# Side-chain changes in a minibinder against a Nitrosomonas avidin family protein

The binding site on this avidin family protein from Nitrosomonas posed a problem of mixed chemistry. Its β-strands displayed hydrophobic side chains among acidic and hydroxyl-bearing ones, so a binder had to cover nonpolar surface while leaving polar groups either paired or in contact with water. The starting design was a helical minibinder of 86 residues.

Target sequence: MSTDFTNWQIFQSNEDVLIIHSTLNGDQLTGTVVTDDEELVGQLNGSVTGTGFGSIADFKIFWDDGSVGSYLGTLDHDIRLVGITFSVDDPVTQETFVSS

Starting binder sequence: LTEEEIKKAEEGAKRAKEILEKKGVSLEVAKEEFIKEYGIENLYVGDFLAFMILRYEEAFKKMSKEEFKELVEALTNAVMNEELLQ

The two are predicted to dock like this:
Amino acid sequence: MSTDFTNWQIFQSNEDVLIIHSTLNGDQLTGTVVTDDEELVGQLNGSVTGTGFGSIADFKIFWDDGSVGSYLGTLDHDIRLVGITFSVDDPVTQETFVSS
Amino acid sequence: LTEEEIKKAEEGAKRAKEILEKKGVSLEVAKEEFIKEYGIENLYVGDFLAFMILRYEEAFKKMSKEEFKELVEALTNAVMNEELLQ
Repeated sequence: MSTDFTNWQIFQSNEDVLIIHSTLNGDQLTGTVVTDDEELVGQLNGSVTGTGFGSIADFKIFWDDGSVGSYLGTLDHDIRLVGITFSVDDPVTQETFVSS
Repeated sequence: LTEEEIKKAEEGAKRAKEILEKKGVSLEVAKEEFIKEYGIENLYVGDFLAFMILRYEEAFKKMSKEEFKELVEALTNAVMNEELLQ
């Protein structure tokens, strides 16, 4: 998926899949997120800084159940975001993720 | 490169190696694997990091957010992009 961070997905190593509808205004990334089974909805807020490859995406997803996921990743040459994620309430249980 | 740029690059390479080796990943082996699969002309920091995260998933699952940010900075300082890292 070519992404300007408008309509994209995140695939996590724990097999969770997130569907994201977002907007990148300057460095600010905001949007809505839903799990692929549509059971959870959240709001995405954070940043994408840098230009081209080596950019860092650092954002949180604030889920409607009150949980918060933290995401930190980098963009490759195909504009895929790859990184690590964890719940802020359980930071020792980390997963990897890739966008599509 | 100026003397200061060379020192910054050397410190970056040393720090990236330290972070990765602490998690059981050899920077040199990972770089050789990347080059073999994708070619040295594609050795960008972002592409290389994406490769390592997917290839060494368990190591990156044990990496803190601070360690990850530090690794990105260290690799960037090491001038690990395109053919400049030969």

Nothing was measured experimentally; all structures and effects on binding were computed predictions. Each design was made from the current lead and compared with it. Target residues are labelled as such, and all others belong to the binder.

## Helix 3 and the central strands

The predicted affinity of the L49V design, set against the starting binder, came out ahead. In helix 3, L49 had rested on target T74, whereas valine touched both T74 and V82 of the target. I53 and F68 also gained contact with target G83, although A50 and E57 lost packing against target D76 and T96, respectively. The shorter side chain may have let the helix settle differently on the strands. This design became the current lead.

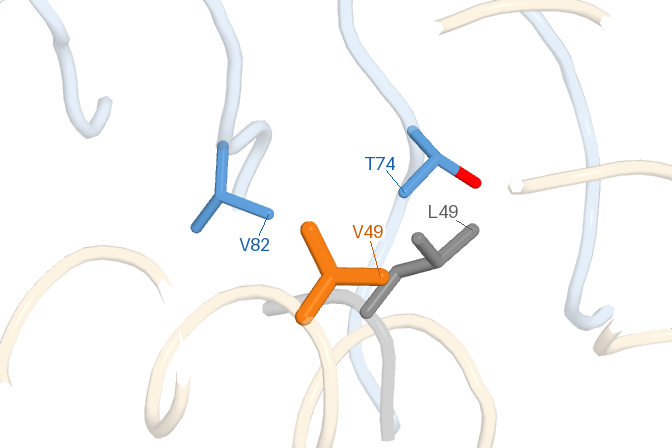
L49V beside target T74 and V82, with the old side chain in gray, the new one in orange and target residues in blue. Only one of the repeated predictions is pictured each time, with dashes for its possible hydrogen bonds; the description keeps to bonds found in a majority of the models.

After V49L and F68Y together, the predicted affinity for the target was lower. In the lead, F68 of helix 5 lay over target L72, G73, G83 and I84. The variant could not be placed reliably on the target, so its contacts were unknown. Restoring the less favorable leucine plausibly contributed, but the two effects could not be separated. Neither change was kept.

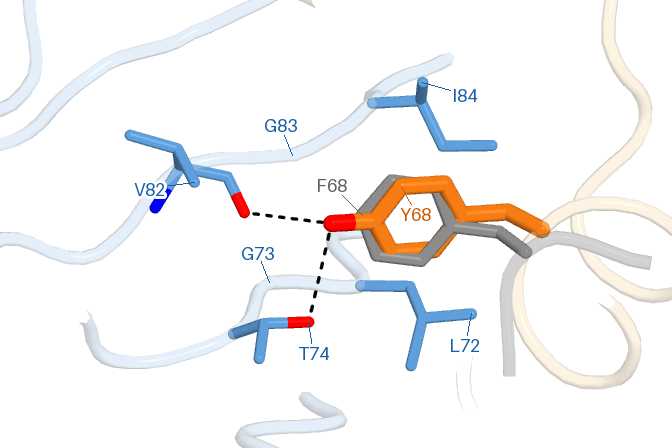
F68Y among target L72, G73, G83 and I84.

The next design combined I53T and M63F, and modelled binding was greatly enhanced. Threonine in helix 3 touched target V82, G83 and T96, just as isoleucine had. Loop residue 63 kept its hydrogen bond to target Q94, made through the binder backbone. Elsewhere, the G46 backbone bonded to target T74, L54 met target V82, and E57 regained packing on target T96, while V72 lost contact with target G54 and T74. These shifts suggested a subtle reseating, but did not clearly explain so large a gain or assign it to either change. Both were carried forward.

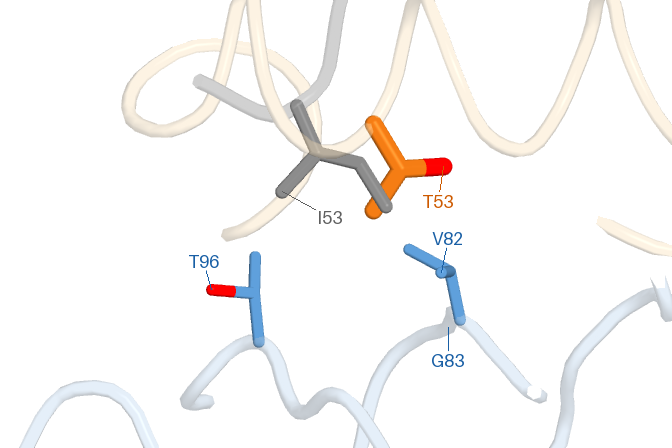
I53T with target V82, G83 and T96.

## Around target D76 and H77

The design carrying D47Q and A50L was predicted to bind far less tightly than the current lead. D47 of helix 3 had lain against target D76 and H77, with hydrogen bonds to both the backbone and the side chain of the histidine, while A50 touched target V82. No dependable bound arrangement emerged for the variant. Both replacements were larger and may have crowded this region, and both were discarded.

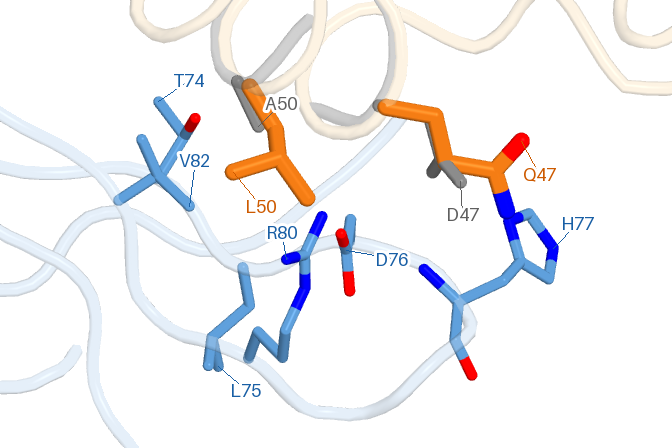
D47Q and A50L, with the variant laid onto the earlier design's pose, near target D76, H77, R80 and V82.

With D47N and K69F, the modelled interaction lost much of its strength against the current lead. Asparagine still touched and hydrogen-bonded to target H77, but lost the bond to its backbone and the contact with target D76. In helix 5, K69 had formed a salt bridge with target D58. Phenylalanine gave this up, remaining on target L72 and adding target I56. Either polar loss could have mattered, and the added nonpolar contact evidently did not compensate.

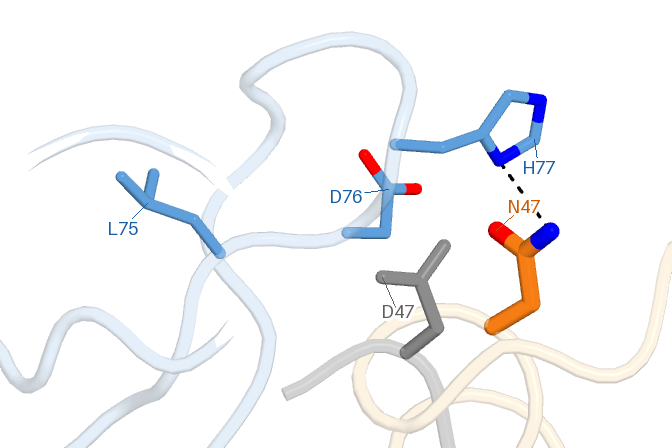
D47N beside target L75, D76 and H77.

Set against the current lead, the computed affinity of the D47S design came out far behind. Its position on the target was uncertain, but this single change isolated the importance of residue 47. Serine is shorter than aspartate and uncharged, and probably could not reproduce the hydrogen bonding to target H77. D47 was retained.

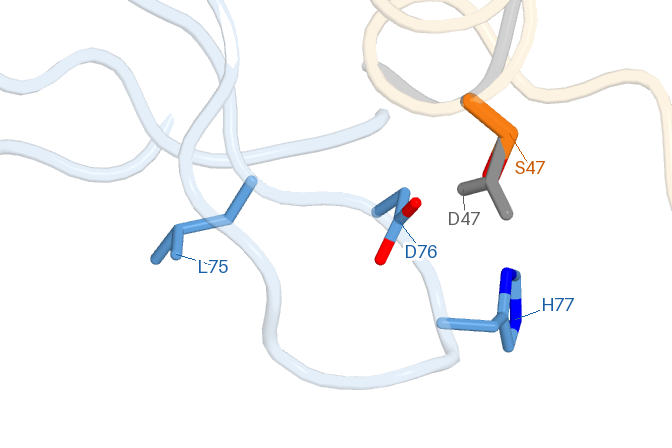
D47S, with the variant superimposed on the earlier design's pose, beside target L75, D76 and H77.

## Helix 4 and the target's loop at F53

After F60Y, the expected affinity was lower. F60 of helix 4 only grazed target I84, Q94 and T96, and tyrosine kept faint contact with the first two. Such marginal contacts explained little, although the added hydroxyl may have been poorly accommodated within the binder. The lead was unchanged.

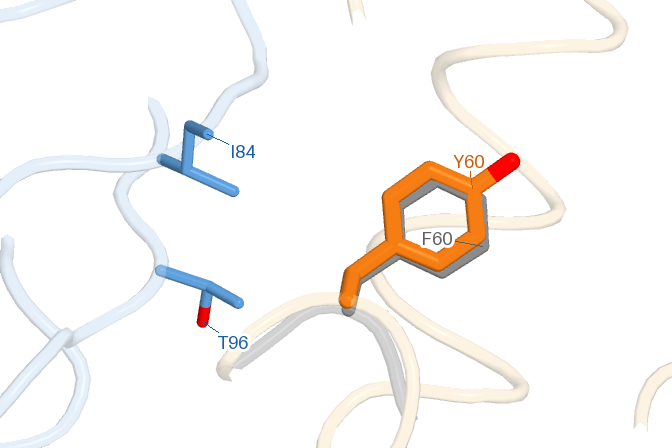
F60Y near target I84 and T96.

G46H and T76E were examined together, and predicted binding was enhanced. Glycine in helix 3 had offered a backbone hydrogen bond to target T74. Histidine instead lay against target F53 and G54 and bonded to the backbone of the latter. In helix 5, residue 76 exchanged threonine's packing on target F53 for a hydrogen bond from glutamate to target T51. Elsewhere, A50, E57 and K65 gained packing on target D76, S13 and S70, respectively, and E57 lost its bond to target T96. The longer polar side chains appeared to engage the target loop more fully, though their separate contributions were unresolved. Both entered the current lead.

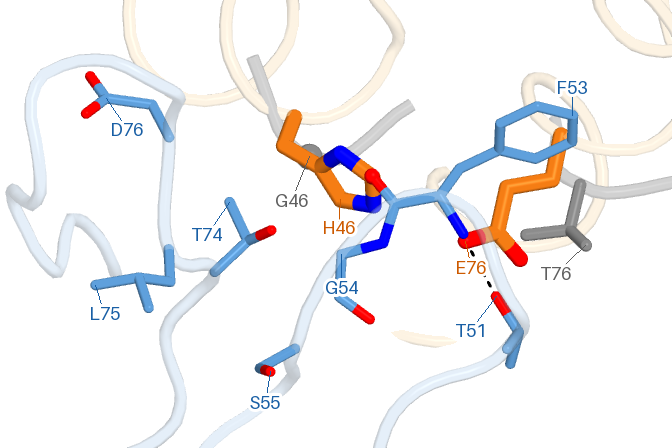
G46H and T76E with target T51, F53, G54 and T74.

The F60I design was predicted to bind far less tightly than this new lead. Like phenylalanine, isoleucine only brushed target I84 and T96, and it no longer reached target Q94. K65 lost its packing on target Y71 and its bond to that residue's backbone, while E57 traded packing on target S13 for a bond to target T96. Together with F60Y, this suggested that an unmodified phenyl ring helped position other interface residues, perhaps through packing within the binder. F60 stayed.

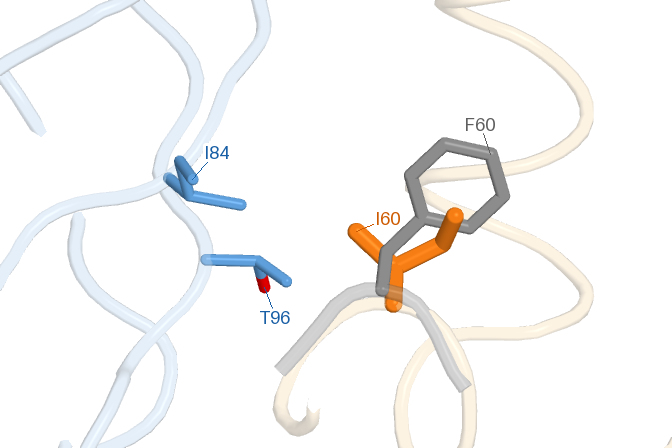
F60I near target I84 and T96.

## Helix 5 across the sheet

The computed interaction of the K65L design was much weaker than that of the current lead. Lysine had formed a salt bridge with target D58 and hydrogen bonds to target S70 and the backbone of target Y71, while also lying against target L72 and F86. Leucine touched target L72, I84 and F86 but made none of the polar links. The site seemed to suit lysine's combination of a hydrocarbon stem and a charged tip, and the change was dropped.

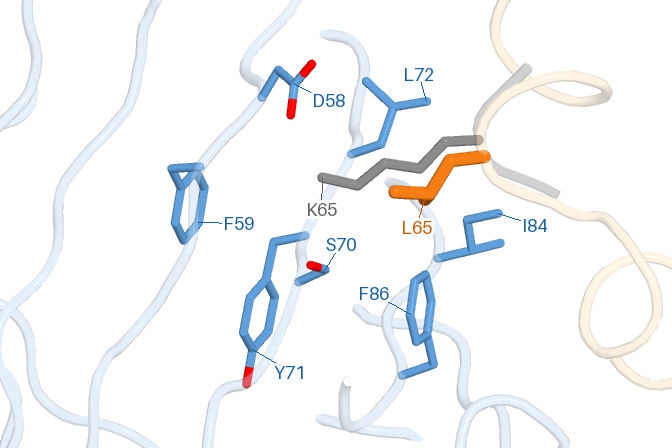
K65L among target D58, S70, Y71, L72, I84 and F86.

The predicted affinity of the design with F68I and E76Y came out about even with the current lead. Isoleucine kept contact with target L72 and I84 but not with target G73 and G83. Tyrosine scarcely reached target T51, to which glutamate had been hydrogen-bonded. The contacts did not explain why these losses were tolerated, and opposing effects of the two changes could not be excluded. Neither was adopted.

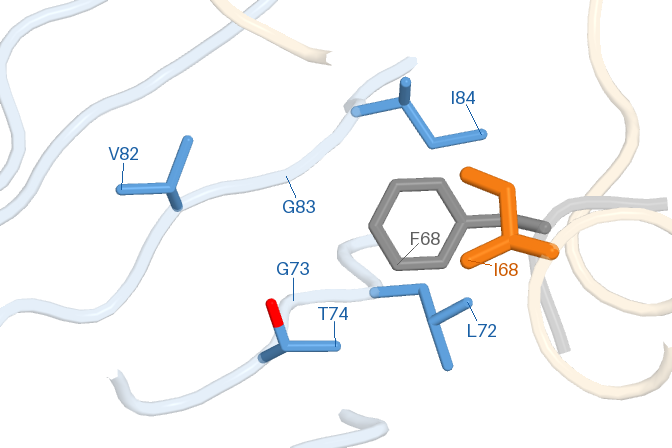
F68I among target L72, G73, G83 and I84.

After M80F, the modelled affinity was essentially the same. Neither methionine nor phenylalanine at this helix 5 position made persistent contact with the target, consistent with a neutral result. E57 lost its hydrogen bond to target S13 without evident cost. The lead kept M80.

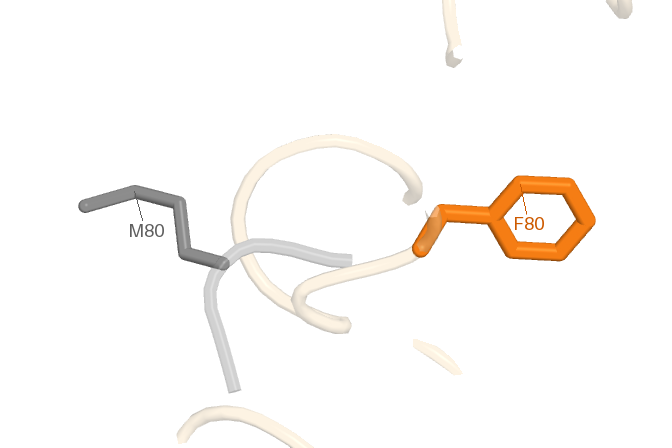
M80F, with the old binder laid onto the new pose and no target residue close enough to be drawn.

## The acidic edge and the glycine patch

When D47E was examined, predicted binding was diminished. Aspartate had hydrogen-bonded to target H77 despite lying near the like charge of target D76. Glutamate, one methylene longer, lost those bonds and made only glancing contact with target D76. Charge alone thus seemed insufficient, and the reach of the carboxylate probably mattered too. The change was rejected.

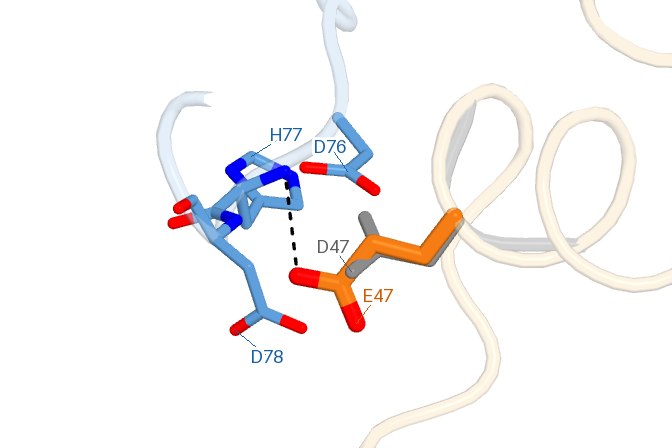
D47E beside target D76, H77 and D78.

The design pairing F68T with K69I was expected to bind less tightly than the current lead. Both new side chains touched only target L72. Residue 68 thereby gave up target G73, G83 and I84, and residue 69 lost its salt bridge to target D58. Reduced nonpolar coverage, the missing charge pair or both could have been responsible, and neither change was kept.

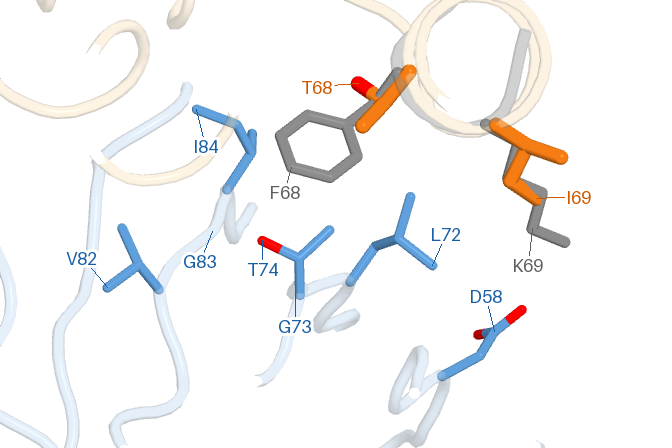
F68T and K69I with target D58, L72, G73, G83 and I84.

With A50E, the modelled interaction lost a great deal of strength against the current lead. Alanine had fitted against target D76 and V82. Glutamate touched target T74 and V82 but brought a negative charge close to target D76 and D78. D47 also lost its packing on target D76 and H77 and its bond to the histidine's backbone. Repulsion and added bulk probably disturbed this region, and A50 was retained.

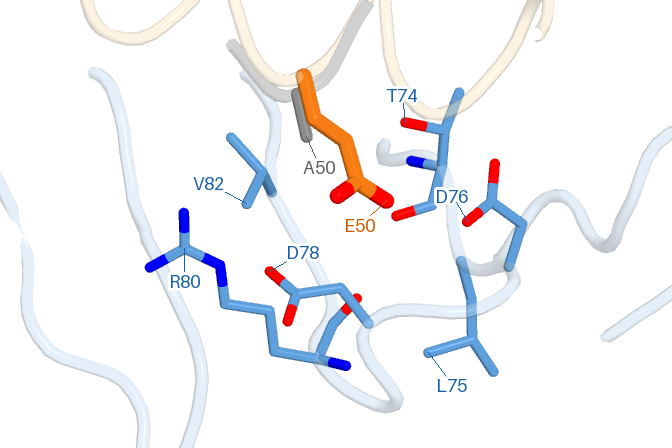
A50E near target T74, D76, D78 and V82.

The predicted affinity of the design with F68Y alone fell behind that of the current lead. Tyrosine stayed on target L72, G83 and I84 and added a hydrogen bond to the backbone of target V82, but lost contact with target G73. Glycines leave room on a sheet for a flat ring, and the new bond may not have repaid the cost of shifting that ring or stripping water from the hydroxyl. F68 remained.

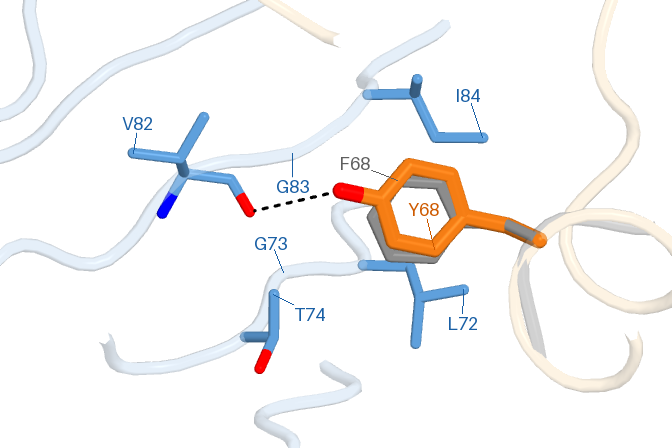
F68Y with target L72, G73, V82, G83 and I84.

## The interface as a whole

The best design carried G46H, L49V, I53T, M63F and T76E. Its interface was modelled with confidence, and its predicted binding was far better than that of the starting binder.

Final binder sequence: LTEEEIKKAEEGAKRAKEILEKKGVSLEVAKEEFIKEYGIENLYVHDFVAFMTLRYEEAFKKFSKEEFKELVEALENAVMNEELLQ

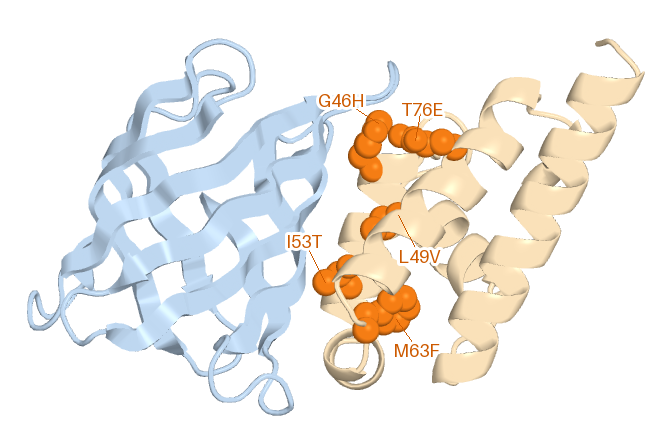
The whole final complex, with the target in pale blue, the binder in pale orange and side chains that differ from the start as orange spheres.

On helix 3, the predictions favored aspartate at 47 to hydrogen-bond with target H77, valine over leucine at 49, and a small, uncharged alanine at 50. On helix 5, they favored lysine at 65 to pair with target D58, and phenylalanine at 68 over the target's glycines, although isoleucine was tolerated there alongside E76Y. Lysine at 69 also paired with target D58, but was never changed alone. Phenylalanine was preferred at 60 despite little direct contact. T53 with F63, and H46 with E76, were supported only as pairs.

The predictions argued against lengthening or shortening residue 47, adding an acid at 50 beside target D76 and D78, adding a hydroxyl to either F60 or F68, and trading the interface lysines for purely hydrophobic side chains.